Nanobody substitutions against a DUF6483 family protein

The target is a DUF6483 family protein from Neglectibacter.

Target sequence: MNGLLTEDYIIRMIHDMVRLLSKILGKQYEQPYGTYEASEIKHSSGLGFPECLYQLADQGEIGRAEDMLFEELDFSDIENLSIALNFYTYLNTFSDDRLEACSFSRDEVLDGLRDCAEEFGVDTALLDAFHD

Starting nanobody, numbered sequentially along the chain: QVQLQESGGGLVQAGGSLRLSCAASGTILSDLATGWYRQAPGKERELVAGIFPKGSTFYADSVKSRFTISRDNAKNTVYLQMNSLKPEDTAVYYCAAQPRSGSDPLYWGQGTQVTVSS

All structures and binding effects here are predicted by computation, and none comes from an experiment.

1. Problem: Binder F58, in CDR2, rests against C52, Q55 and L56 on a target helix. What follows from changing F to L at position 58? Solution: The design comes out behind the starting nanobody in the prediction. Leucine keeps only the contact with target C52, which suggests that it is too small to cover the surface the ring spans.

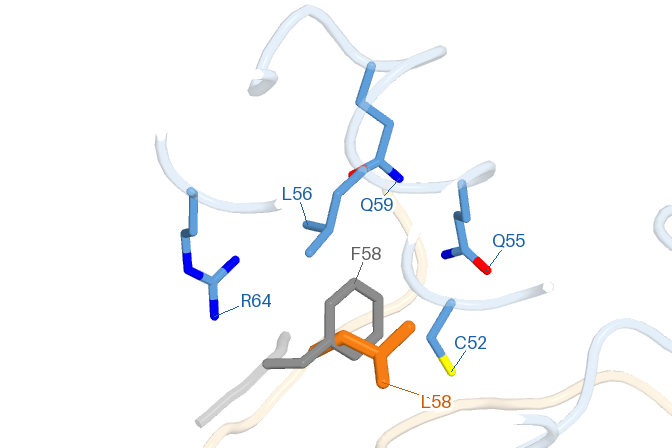
F to L at position 58, with the old side chain gray, the new one orange, and target residues including C52, Q55 and L56 blue. Only one of the repeated predictions is pictured each time, with dashes for its possible hydrogen bonds; the text follows the consensus of the predictions, so the two can differ.

2. Problem: Binder S56, also in CDR2, sits against target M68 and E72 and hydrogen-bonds to E71 and E72. How does S to L at position 56 fare? Solution: It is predicted to be severely damaging. Leucine touches the same residues without the hydrogen bonds, the binder shifts, and its G55 loses a backbone bond to target E72. New bonds elsewhere apparently cannot replace a small hydroxyl beside the glutamates.

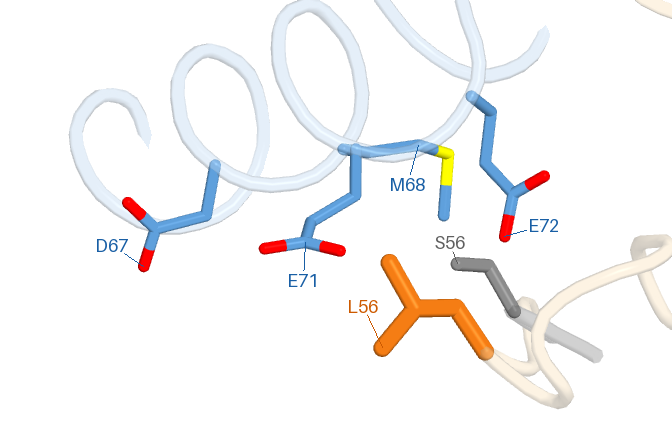
S to L at position 56, with target D67, M68, E71 and E72.

3. Problem: What if F to R at position 58 puts a positive charge where the ring meets target C52, Q55 and L56? Solution: This design falls far behind the start in the prediction. Arginine touches target C52 and hydrogen-bonds to Q55 and the G46 backbone, but leaves L56, while binder Y59 and D61 lose target Q59. Polar bonds seem a poor exchange for the ring's packing.

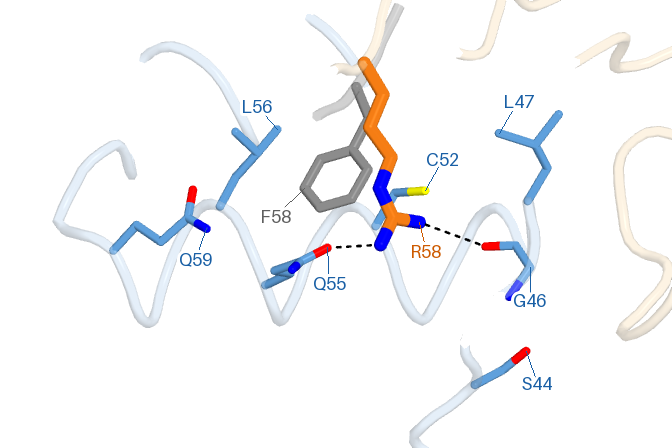
F to R at position 58, with target G46, C52, Q55, L56 and Q59.

4. Problem: Binder P53, in CDR2, only grazes target E72. What does P to K at position 53 do? Solution: The substitution is predicted to be highly damaging. Lysine also only grazes E72, and although contacts appear with target S44 and L47, binder Y59 loses its backbone bond to target Q59. The contacts hardly explain so large an effect; proline may hold the loop in shape.

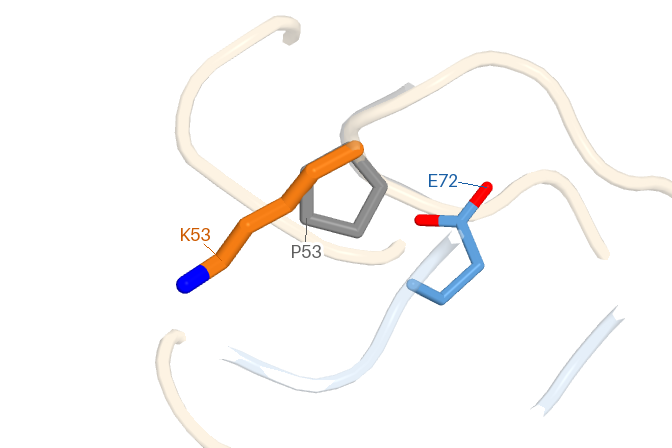
P to K at position 53, with target E72.

5. Problem: F to D at position 58 offers a short acid in place of the ring lying on target C52, Q55 and L56. How does it compare? Solution: It comes out far behind in the prediction, and no reliable binding arrangement emerges. Aspartate probably covers too little surface and brings a charge that is costly to bury.

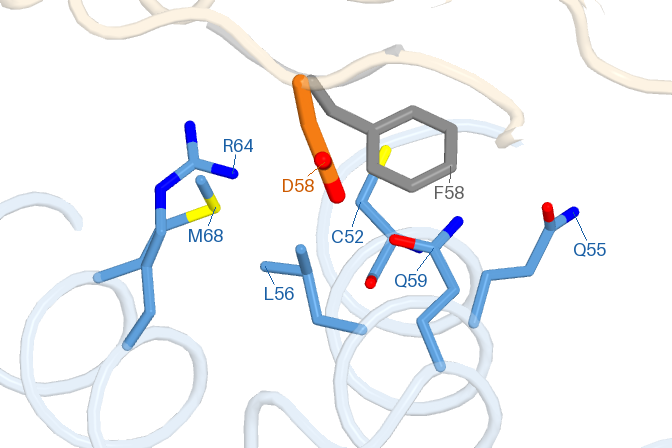
F to D at position 58, with the variant overlaid on the earlier pose beside target C52, Q55 and L56.

6. Problem: Consider S to I at position 56, where serine touches target M68 and bonds to E71 and E72. What is the effect? Solution: It is predicted to be very damaging. The binder cannot be placed with confidence, so its new contacts are unknown. Isoleucine has no hydroxyl, and its branched side chain may crowd the site.

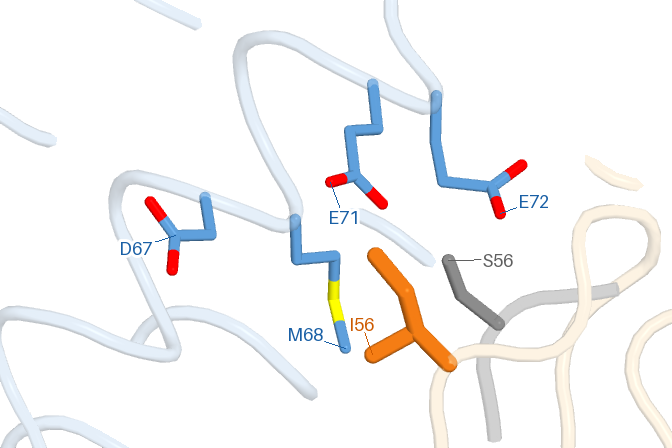
S to I at position 56, with target M68, E71 and E72.

7. Problem: With F to T at position 58, a small, neutral, polar residue replaces the ring against target C52, Q55 and L56. Where does this design stand? Solution: The prediction puts it far behind the start, which remains the best design so far. Its position on the target is uncertain, plausibly because threonine cannot fill the space the ring leaves.

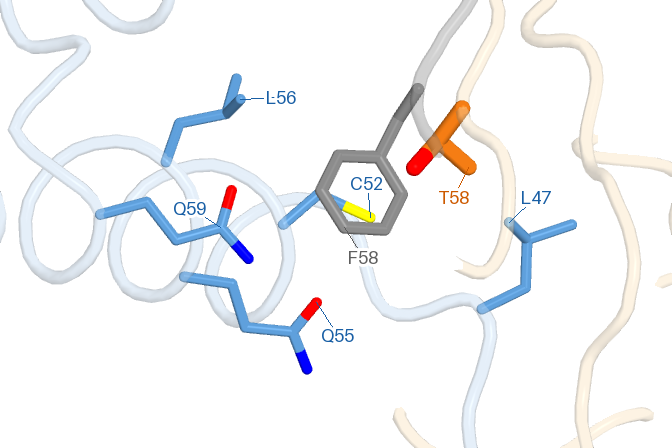
F to T at position 58, with target C52, Q55 and L56.

8. Problem: Binder G102, in CDR3, makes only glancing contact with target I83. What comes of G to S at position 102? Solution: The substitution is predicted to be advantageous and is carried forward. Serine merely brushes target G48, while binder L47 gains contact with target G46, and binder K54 with target E71. Its own contacts explain little, but replacing flexible glycine may steady the loop.

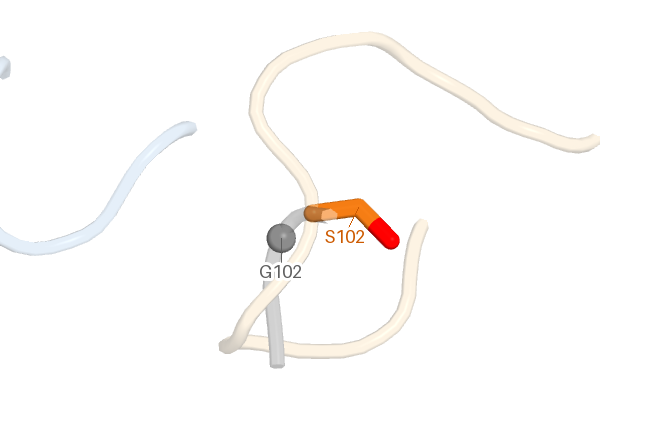
G to S at position 102, with the old binder overlaid on the new pose and no target residue near enough to draw.

9. Problem: In the best design so far, Q98 of CDR3 lies against target L47. How does Q to M at position 98 perform? Solution: It comes out behind in the prediction. The binder shifts, methionine meets target G48 and C52, and binder Y37 loses a hydrogen bond to the backbone of target L47. The new packing may not repay what the shift disrupts.

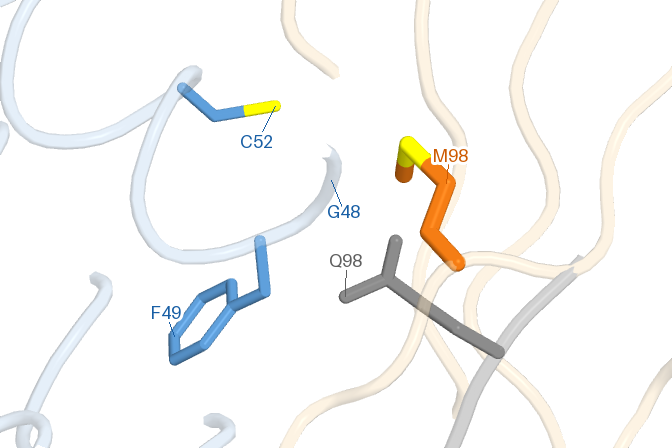
Q to M at position 98, with the old binder overlaid on the new pose beside target G48, F49 and C52.

10. Problem: Binder S56 touches target M68 and bonds to the acidic E71 and E72. What happens with S to K at position 56? Solution: This is predicted to be severely damaging, and the modelled complex is unreliable. Opposite charges can attract, but lysine is probably too long for this site, consistent with the results for the bulky leucine and isoleucine.

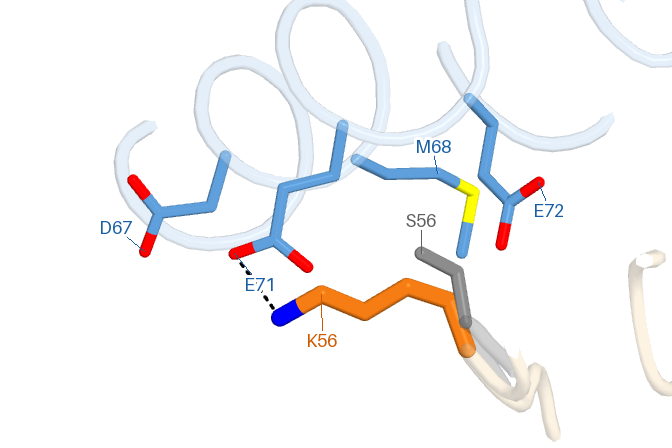
S to K at position 56, with target D67, M68, E71 and E72.

11. Problem: Binder F52, in CDR2, nestles among target F49, C52, M68 and E72. What does F to L at position 52 bring? Solution: In the prediction it comes out behind the best design so far. Leucine reaches the same residues, but hydrogen bonds are lost from binder Y37 to the target L47 backbone and from binder K64 to target Q59. The larger ring may seat the binder better on this mostly nonpolar patch.

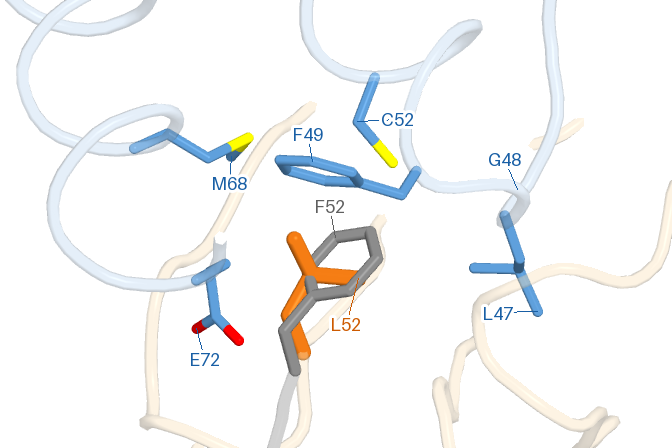
F to L at position 52, with target F49, C52, M68 and E72.

12. Problem: Binder G35, in CDR1, scarcely reaches target L47. What is the effect of G to Q at position 35? Solution: The design comes out ahead in the prediction, so Q35 is kept alongside S102. Glutamine rests on target G48 and the binder shifts. Binder Y37 moves its hydrogen bond from the backbone of target L47 to that of G48, and binder L47 trades target G46 and L47 for E51 and C52. The added side chain probably fills a gap beside the target loop.

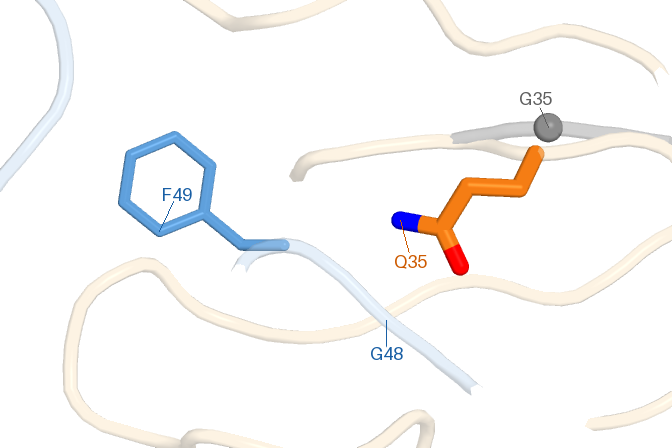
G to Q at position 35, with the old binder overlaid on the new pose beside target G48 and F49.

13. Problem: Binder Y59, in CDR2, hydrogen-bonds through its backbone to target Q59. How does Y to L at position 59 fare? Solution: It is predicted to be tolerated, about level with the best design so far, and is not adopted. The bond persists, and binder S103 gains contact with target P50. A bond made by the main chain presumably depends little on which of these side chains is present.

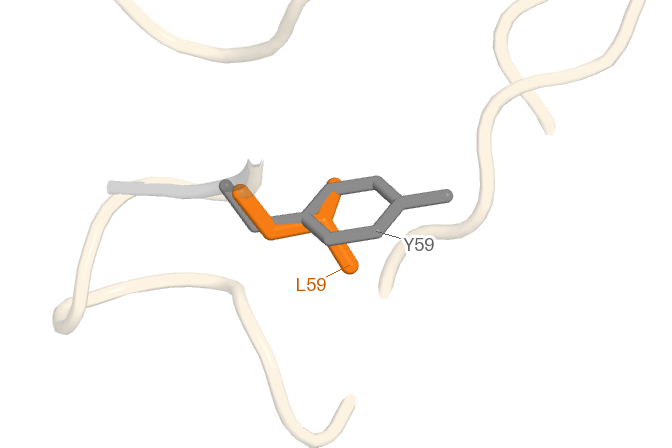
Y to L at position 59, with no target residue near enough to draw.

14. Problem: With Q35 and S102 in place, binder F58 still lies on target C52, Q55 and L56. What does F to L at position 58 do in this setting? Solution: It is predicted to be highly damaging, and this time no dependable placement is found. Leucine's smaller surface is again the likely cause, though the contacts do not show why the penalty is larger now.

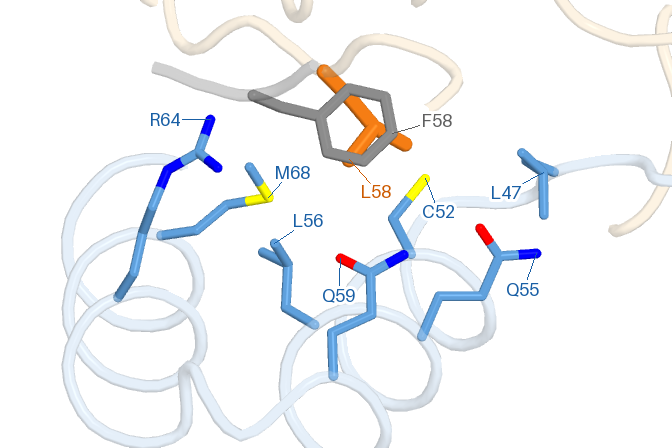
F to L at position 58, with target residues including L47, C52, Q55 and L56.

15. Problem: Binder I28, in CDR1, has no consistent contact with the target. What follows from I to T at position 28? Solution: The design comes out about even in the prediction, and I28 stays. Threonine likewise has no lasting partner, although binder S103 picks up target P50. This position appears to lie outside the interface.

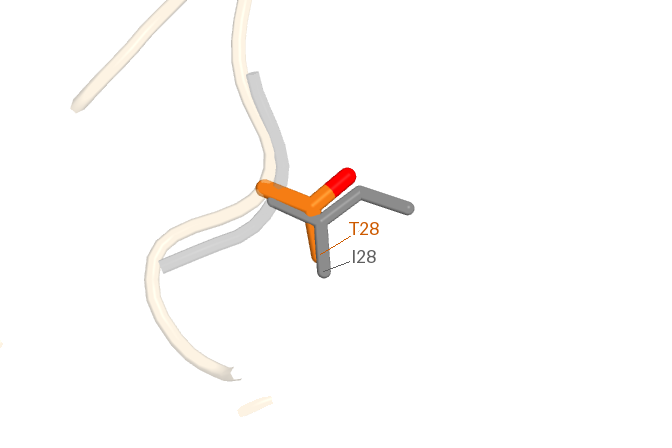
I to T at position 28, with no target residue close enough to show.

16. Problem: F to Y at position 58 adds a hydroxyl to the ring that meets target C52, Q55 and L56. How does the design respond? Solution: It lands far behind in the prediction. Tyrosine keeps those partners, but binder Y37 and W108 lose their packing against target L47, and binder P105 leaves target G48, while hydrogen bonds form to target E51 and the L47 backbone. The local contacts do not explain the drop; accommodating the hydroxyl may disturb packing farther away.

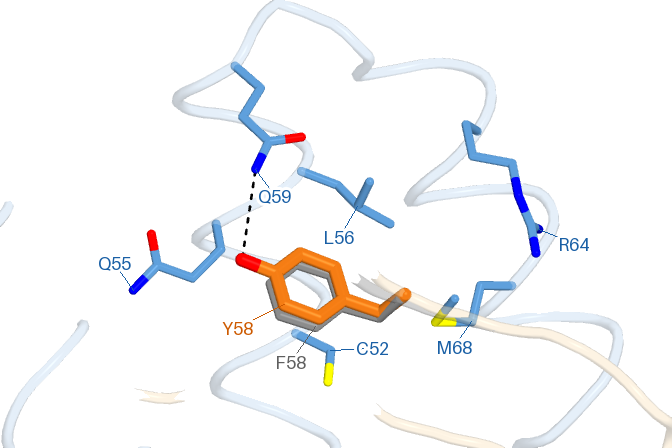
F to Y at position 58, with target C52, Q55, L56, Q59, R64 and M68.

17. Problem: Binder S101, in CDR3, lightly brushes target D74, D77 and N80. What results from S to K at position 101? Solution: The substitution is predicted to be damaging, so S101 stays. Lysine finds no stable contact despite the nearby aspartates. The reason is unclear, though a long, flexible side chain may simply favor the solvent.

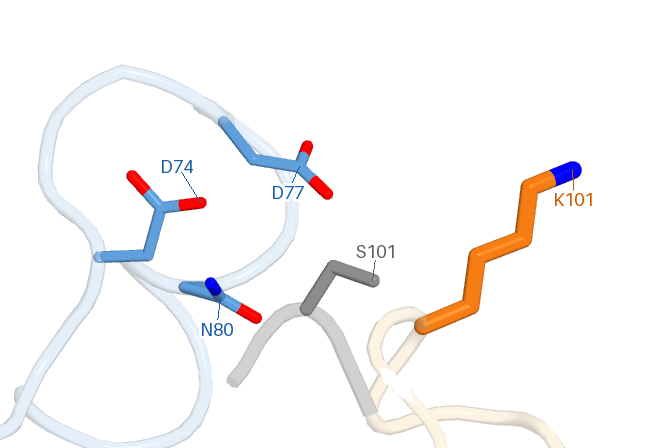
S to K at position 101, with target D74, D77 and N80.

The best design overall combines G to S at position 102 with G to Q at position 35. It comes out far ahead of the start in the prediction, with a confidently modelled interface.

Final sequence: QVQLQESGGGLVQAGGSLRLSCAASGTILSDLATQWYRQAPGKERELVAGIFPKGSTFYADSVKSRFTISRDNAKNTVYLQMNSLKPEDTAVYYCAAQPRSSSDPLYWGQGTQVTVSS

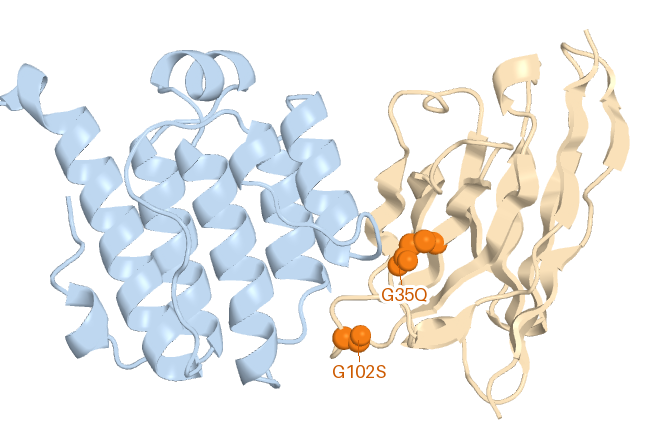
The final complex, with the target pale blue, the binder pale orange and the side chains that differ from the start as orange spheres.

What does this target want from a binder? The predictions favor an interface anchored by CDR2. Binder position 58 prefers phenylalanine against target C52, Q55 and L56, over even tyrosine. Position 52 prefers phenylalanine to leucine against target F49, C52 and M68. Position 56 favors a small hydrogen-bonding serine beside target E71 and E72, and position 53 favors proline over lysine, perhaps for loop shape.

The target loop around L47 and G48 offers a second surface, met by binder Y37, P105 and W108. Here the predictions favor glutamine at binder position 35, reaching target G48, and they also favor serine over glycine at 102 in CDR3. Binder positions 28 and 59 accept the substitutions tried. The predictions argue against replacing the rings at binder positions 52 and 58, adding bulk at 56, or introducing lysine merely because a target acid is close, as at 53, 56 and 101.